# Reviewing nanobody edits against RuvC

The target is the crossover junction endodeoxyribonuclease RuvC from Actinomycetes, an enzyme that resolves Holliday junctions in DNA. The sequence used may be only one domain of it.

Target sequence: MRVVGVDPGLTMCGLAAVDVETNRRATLVDVTVVGTPPDVPLDKRLLAIAEGIDAWLDRHEPDVVAIERVFSQLNVSTVMGTAQASGIVIAAAARRGIPVALHTP

The binder is a nanobody (VHH) of 113 residues.

Starting sequence: DVQLQASGGGSVQAGGSLRLSCVASQNNIFANYTGWYRQVPGSQRERVALILGSYIEYAGSVEGRFTISRDNAKNSIYLQMNNLKPEDSAVYYCRAFHGRDYWGQGTQVTVSS

The site on the target comprises a helix face from Lys44 to Ala55, a strand from Thr32 to Gly35, the loop from Thr36 to Val40, and nearby Thr11 and Met12. Numbering runs sequentially along each chain and follows no antibody scheme. All complexes described here are computed models, so every binding outcome is a prediction, not a measurement.

## Trial 1: p.Phe97His

The p.Phe97His edit is predicted to hurt binding. In the starting design, Phe97 in the binder's CDR3 rests against target Thr11, Gly35, Thr36, Pro37 and Pro38. With histidine, the model finds no reliable binding arrangement. A smaller, more polar ring is probably a poorer cover for this glycine and proline surface. The starting design remains the current lead.

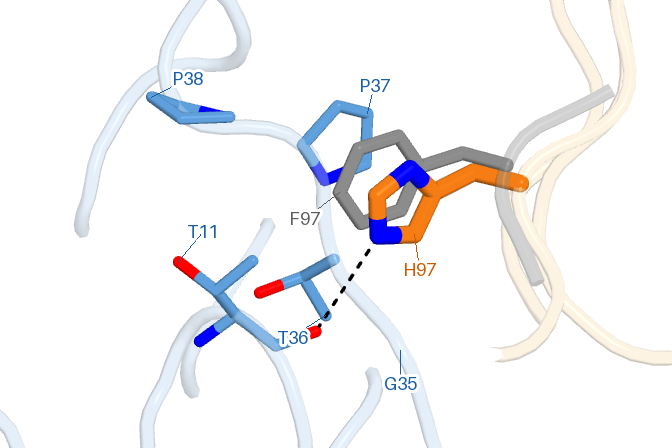
The p.Phe97His edit beside target Thr11, Gly35 and Pro37, with the old side chain gray, the new one orange and target residues blue. These views use one predicted model apiece and draw its polar contacts as dashes; the text goes by what most predictions agree on, which may be fewer bonds.

## Trial 2: p.Leu52Arg

Within the binder, p.Leu52Arg greatly decreases predicted affinity. Leu52 in CDR2 lies against target Val40, Lys44 and Ala48, and the arginine variant cannot be placed with confidence. A long, charged side chain probably fits badly on this largely nonpolar patch, especially beside a lysine. Leu52 stays.

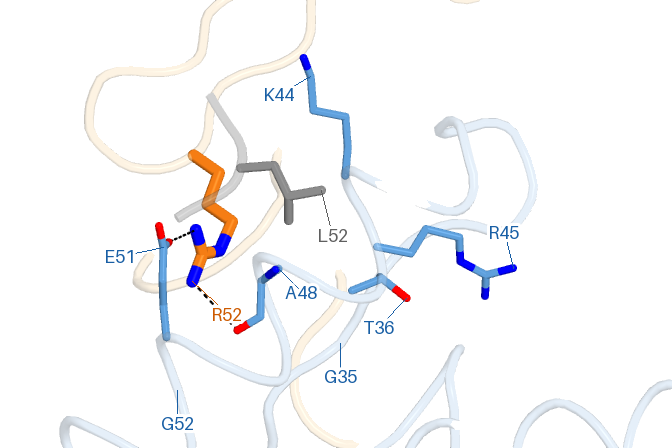
The p.Leu52Arg edit with target Lys44, Arg45, Ala48 and Glu51.

## Trial 3: p.Tyr33Met

In the model, p.Tyr33Met leaves the binder about as sticky as before. Tyr33 in CDR1 touches target Pro37 and Val40. Methionine keeps only the Pro37 contact, while binder Arg95 also settles against that proline. A flexible hydrophobic chain can apparently stand in for the ring, but it brings no advantage and is not adopted.

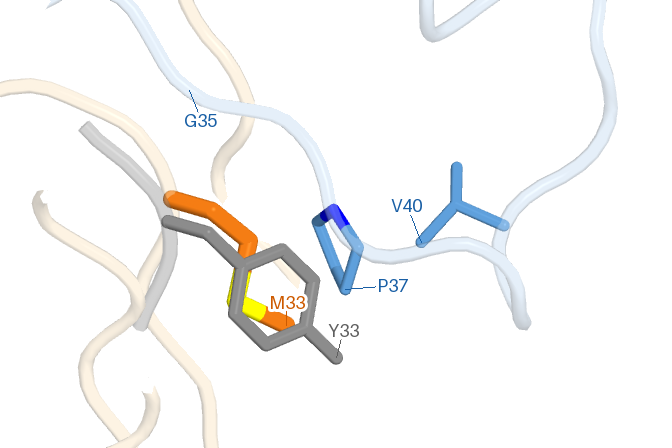
The p.Tyr33Met edit with target Gly35, Pro37 and Val40.

## Trial 4: p.Tyr33Lys

In the p.Tyr33Lys variant, predicted recognition of the target is much poorer. Where tyrosine meets target Pro37 and Val40, lysine yields no dependable model of the complex. Since the similarly flexible methionine is tolerated, the likely problem is a charge placed against nonpolar residues. The current lead keeps Tyr33.

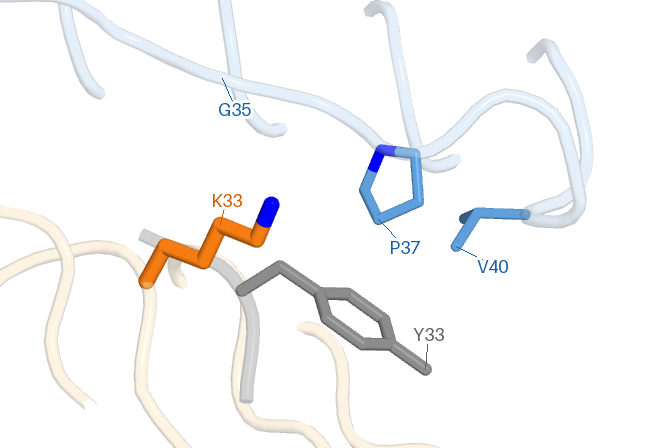
The p.Tyr33Lys edit with target Gly35, Pro37 and Val40.

## Trial 5: p.Gly53Thr/p.Tyr55Ser

Together, p.Gly53Thr/p.Tyr55Ser seem to help binding in the model. Both positions lie in CDR2. Gly53 only grazes target Glu51, whereas threonine packs against it and hydrogen-bonds to the backbone of target Ala48. Tyr55 leans on target Lys44, whereas serine makes backbone and side-chain hydrogen bonds to Glu51.

Binder Glu57 also gains a salt bridge with Lys44, perhaps using room the tyrosine vacates. Small hydroxyl groups appear to suit this polar part of the helix, although neither edit can be credited alone. The pair enters the current lead.

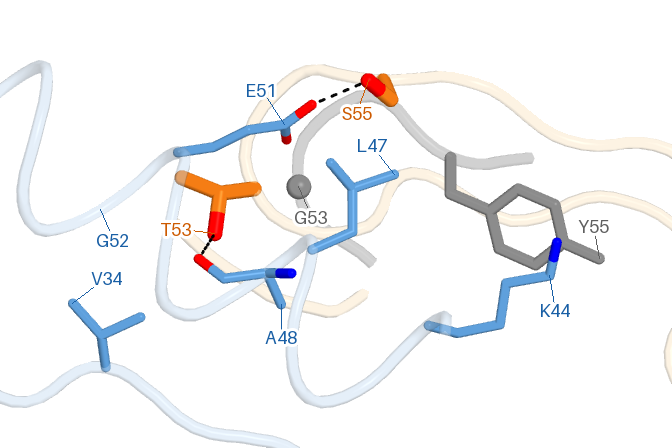
The p.Gly53Thr/p.Tyr55Ser edits with target Lys44, Ala48 and Glu51.

## Trial 6: p.Ser54Arg

The p.Ser54Arg change increases the binder's computed affinity. Ser54 in CDR2 hydrogen-bonds to target Glu51 through both backbone and side chain. Arginine keeps the backbone bond, lies along target Glu51, Asp54 and Ala55, and forms a salt bridge with target Asp58. Its longer reach over the acidic helix plausibly outweighs the lost hydroxyl bond. Arg54 is carried forward.

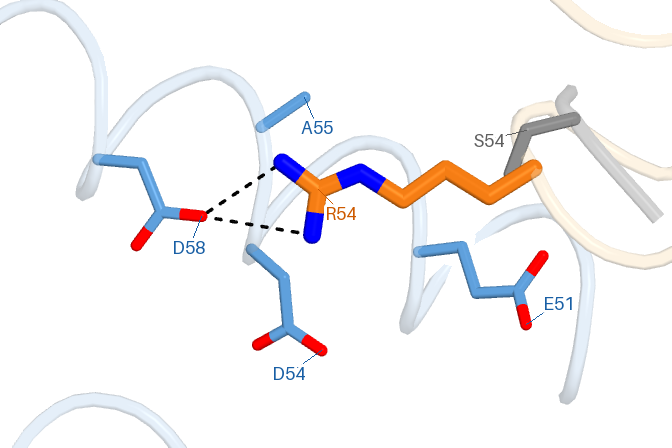
The p.Ser54Arg edit with target Glu51, Asp54, Ala55 and Asp58.

## Trial 7: p.Asn32Gly

The p.Asn32Gly edit renders the binder neither more nor less sticky, as far as the prediction can tell. In the current lead, Asn32 in CDR1 touches target Val34, while glycine makes no lasting contact. That interaction therefore seems to contribute little. With nothing gained, Asn32 stays.

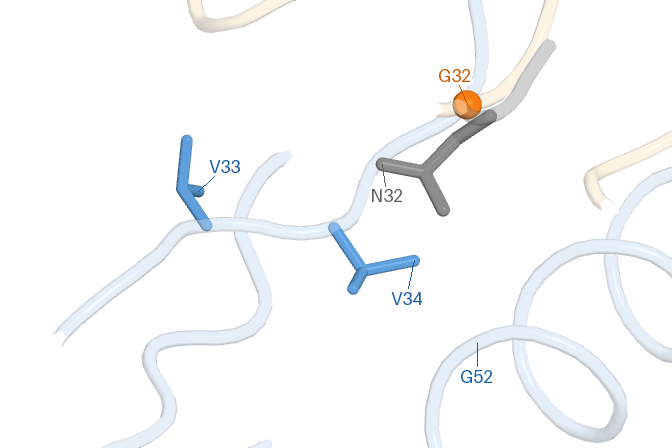
The p.Asn32Gly edit with target Val33, Val34 and Gly52.

## Trial 8: p.Arg95Ile

With p.Arg95Ile, modeled recognition is poorer. Arg95 in CDR3 packs against target Pro37 and forms a salt bridge with target Asp39. The shorter, uncharged isoleucine does neither, which suggests that this position needs reach, positive charge or both. Arg95 is retained.

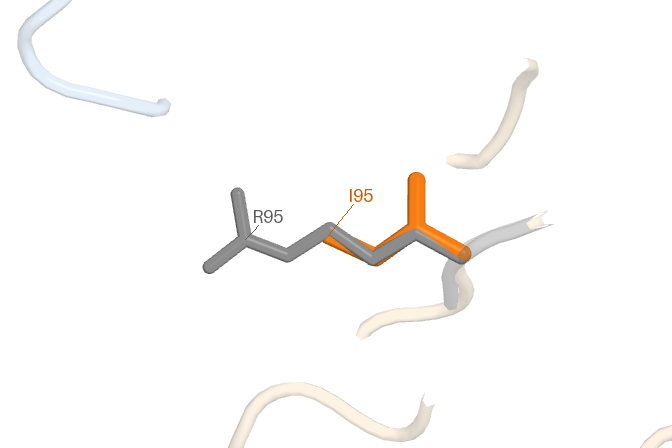
The p.Arg95Ile edit, with the old binder laid onto the new pose and no target residue near enough to draw.

## Trial 9: p.Arg54Phe

The p.Arg54Phe edit is expected to help binding. Phenylalanine gives up arginine's contact with target Asp54 and its salt bridge to Asp58, but keeps the backbone bond to Glu51 and the packing against Glu51 and Ala55.

Elsewhere, binder Thr53 trades its bond to target Ala48 for a backbone bond to Glu51, Leu52 leaves target Lys44, and His98 reaches target Val33. Covering the helix may matter more here than pairing charges, since exposed salt bridges often add little, though the wider adjustment could also contribute. Phe54 joins the current lead.

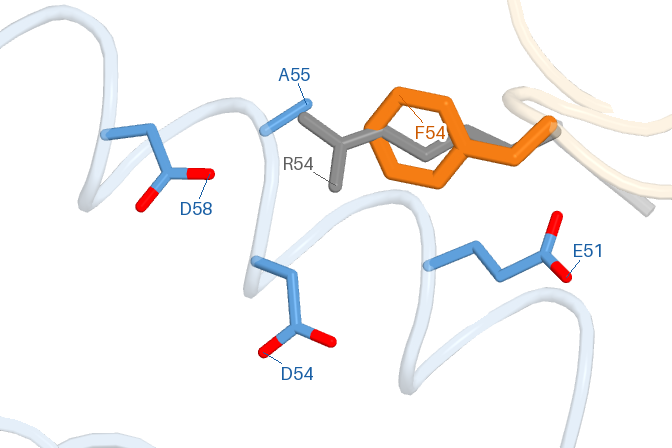
The p.Arg54Phe edit with target Glu51, Asp54, Ala55 and Asp58.

## Trial 10: p.Tyr33Trp

Within the binder, p.Tyr33Trp sharply decreases predicted affinity. Tryptophan keeps tyrosine's contacts with target Pro37 and Val40 and adds Thr36, Lys44 and Ala48, so the contacts alone do not explain the loss. The larger ring may crowd the space between the target's loop and helix, which tyrosine and methionine occupy acceptably. The edit is dropped.

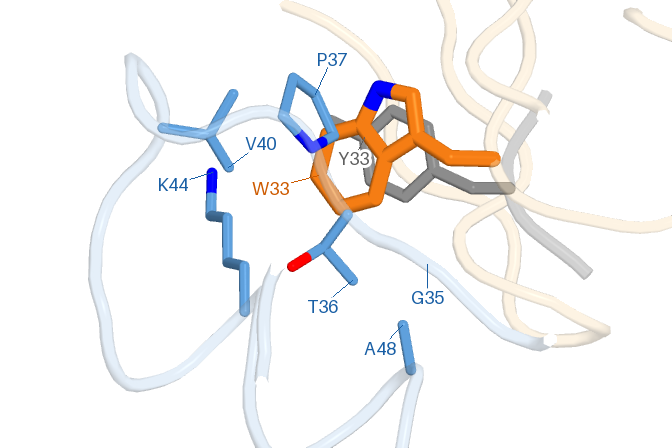
The p.Tyr33Trp edit with target Thr36, Pro37, Val40, Lys44 and Ala48.

## Trial 11: p.Tyr33Trp/p.Phe54Arg

The combination p.Tyr33Trp/p.Phe54Arg renders the binder far less sticky in the model. Tryptophan again extends beyond target Pro37 and Val40 to Lys44 and Ala48. Arginine recovers the salt bridge to target Asp58, while binder Thr53 loses its backbone bond to Glu51 and His98 leaves target Val33. Each residue fares worse on its own than the one it replaces, and pairing them offers no rescue. Neither is kept.

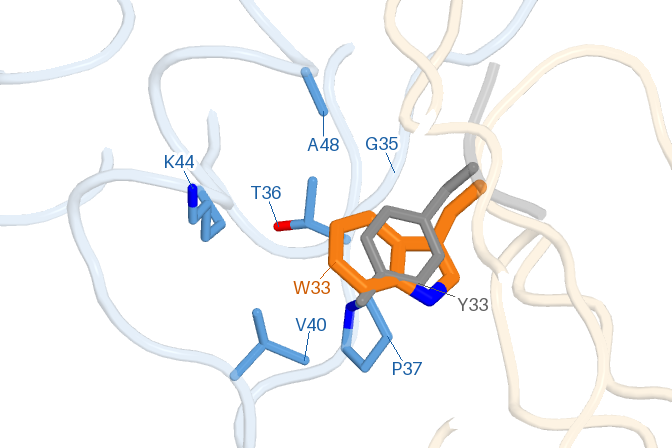
The p.Tyr33Trp edit in this double variant, with target Pro37, Val40, Lys44 and Ala48.

## Trial 12: p.Tyr33Met/p.Ser55Ile

In the p.Tyr33Met/p.Ser55Ile variant, computed recognition is much poorer. Methionine preserves the contacts with target Pro37 and Val40. Isoleucine packs against target Leu47 and Glu51 and keeps the backbone bond, but cannot make serine's side-chain bond to Glu51. Binder His98 also loses target Val33.

Methionine's earlier neutrality casts suspicion on the isoleucine, but that result comes from a different CDR2, so the cause remains uncertain. The current lead is unchanged.

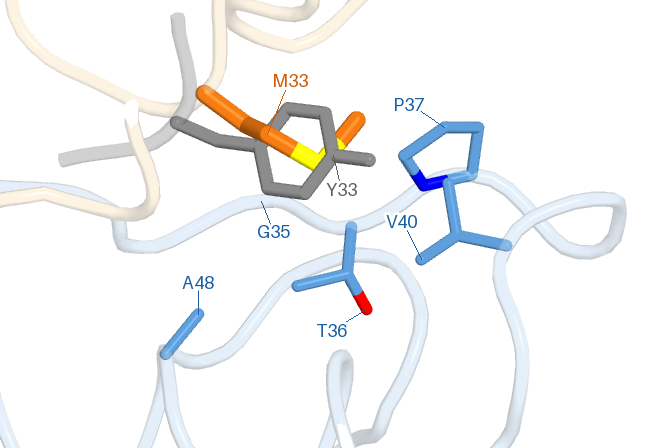
The p.Tyr33Met edit in this double variant, with target Thr36, Pro37, Val40 and Ala48.

## Trial 13: p.His98Phe

The p.His98Phe edit seems to hurt modeled binding. At this CDR3 position, both rings rest against target Val33. Binder Asn32 shifts from target Val34 to the Val33 backbone, and binder Tyr33 and Leu52 pick up contacts, none of which clearly accounts for the decline. His98 stays.

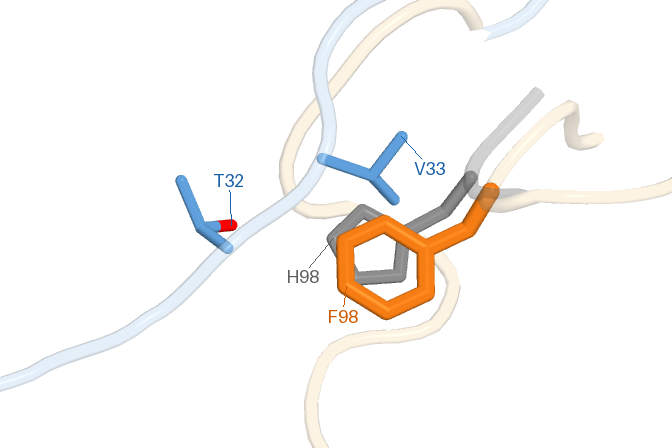
The p.His98Phe edit with target Thr32 and Val33.

## Trial 14: p.Ala31Lys/p.Phe54Arg

Together, p.Ala31Lys/p.Phe54Arg decrease the binder's predicted affinity. Neither alanine nor lysine at CDR1 position 31 holds a contact with the target. Arginine again bridges to target Asp58, and again the Thr53 backbone bond to target Glu51 and the His98 contact with target Val33 disappear. Reversing trial 9 could explain the result, leaving the lysine's own effect unknown. Both edits are set aside.

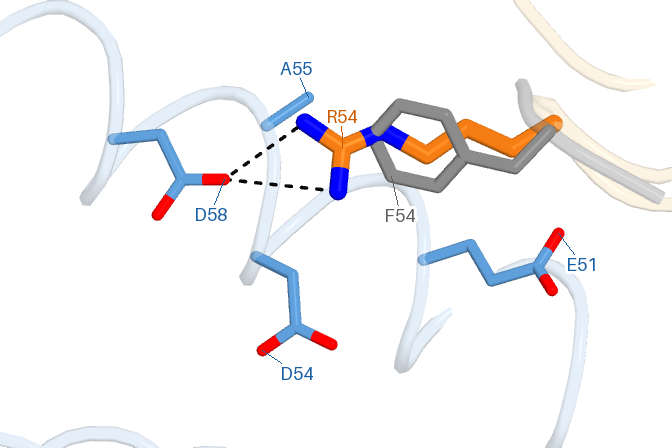
The p.Phe54Arg edit in this double variant, with target Glu51, Ala55 and Asp58.

## Trial 15: p.Thr53Ile/p.Phe54Asn

The pair p.Thr53Ile/p.Phe54Asn is predicted to make the binder much less sticky. Both positions keep their backbone bonds to target Glu51. Isoleucine lacks threonine's hydroxyl but adds packing against target Ala48, while asparagine loses phenylalanine's packing against Glu51 and Ala55. Uncovering the helix would fit the earlier preference for large residues at binder position 54, although the isoleucine may share the blame. Thr53 and Phe54 remain.

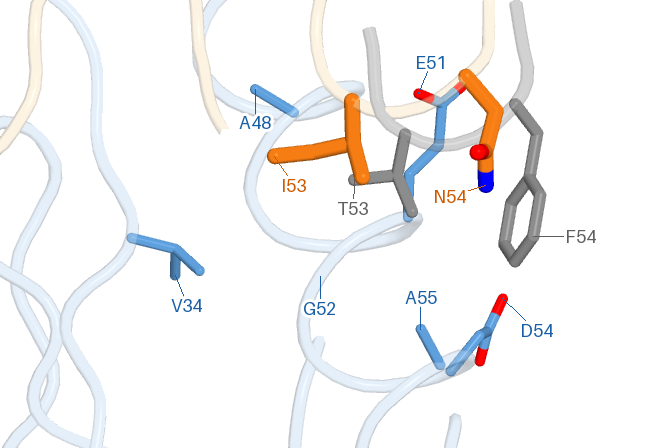
The p.Thr53Ile/p.Phe54Asn edits with target Ala48, Glu51 and Ala55.

## Trial 16: p.Leu52Val

With p.Leu52Val, predicted recognition is far poorer. In the current lead, Leu52 sits against target Leu47, Ala48 and Glu51, whereas the shorter valine only brushes Thr36, Ala48 and Glu51. Binder Thr53, Phe54 and Ser55 all lose their backbone bonds to Glu51. Taken with the arginine result, this suggests that leucine's size and nonpolar character seat CDR2 on the helix. Leu52 is retained.

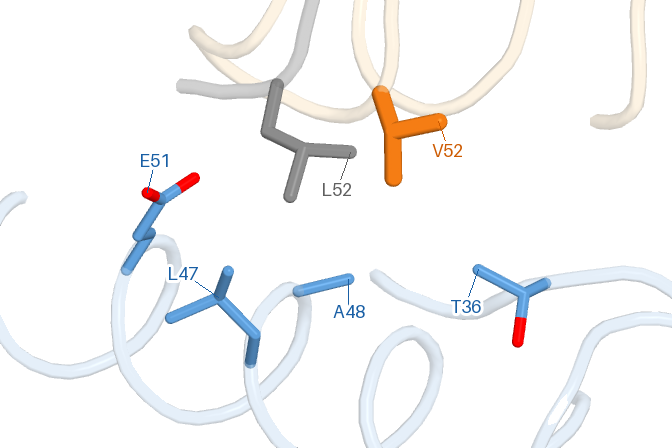
The p.Leu52Val edit with target Thr36, Leu47, Ala48 and Glu51.

## The resulting design

The best design overall comes from trial 9 and carries p.Gly53Thr/p.Ser54Phe/p.Tyr55Ser relative to the start. It is predicted to bind far better than the starting nanobody, and its interface is modeled with confidence.

Final sequence: DVQLQASGGGSVQAGGSLRLSCVASQNNIFANYTGWYRQVPGSQRERVALILTFSIEYAGSVEGRFTISRDNAKNSIYLQMNNLKPEDSAVYYCRAFHGRDYWGQGTQVTVSS

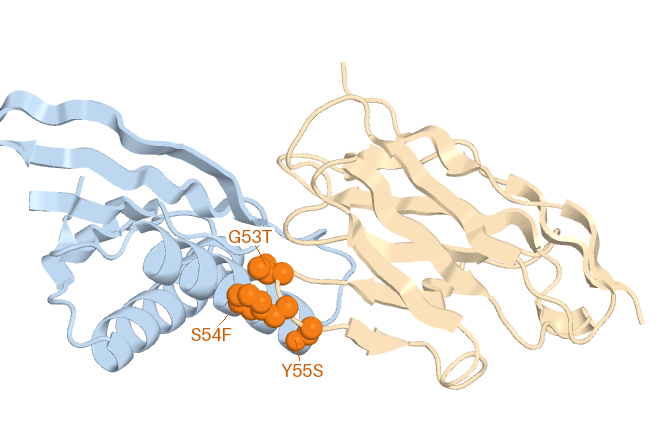
The whole final complex, with the target pale blue, the binder pale orange and the side chains that differ from the start as orange spheres.

## What this target wants from a binder

On the target's helix, the predictions favor a CDR2 whose backbone hydrogen-bonds to Glu51 from positions 53 to 55. Binder Leu52 appears to hold that arrangement in place. Position 54 favors a large side chain covering target Glu51 and Ala55, with phenylalanine ahead of arginine and arginine ahead of serine. The small hydroxyl residues Thr53 and Ser55 are favored as a pair, accompanied by a salt bridge from binder Glu57 to target Lys44.

On the target's loop, the models favor a hydrophobic ring at binder position 97 over Gly35 to Pro37, and Arg95 reaching target Asp39. Binder position 33 suits tyrosine against target Pro37 and Val40, with methionine tolerated in the starting design. Beside the target's strand, histidine is preferred to phenylalanine at binder position 98, while the Asn32 side chain appears dispensable.

The predictions argue against positive charge at binder positions 33 and 52, tryptophan at 33, valine at 52, isoleucine at 95 and histidine at 97. Isoleucine at 53 or 55 and asparagine at 54 are suspect, but appear only in paired edits. Extra contacts or an added salt bridge do not by themselves signal better predicted binding at this site.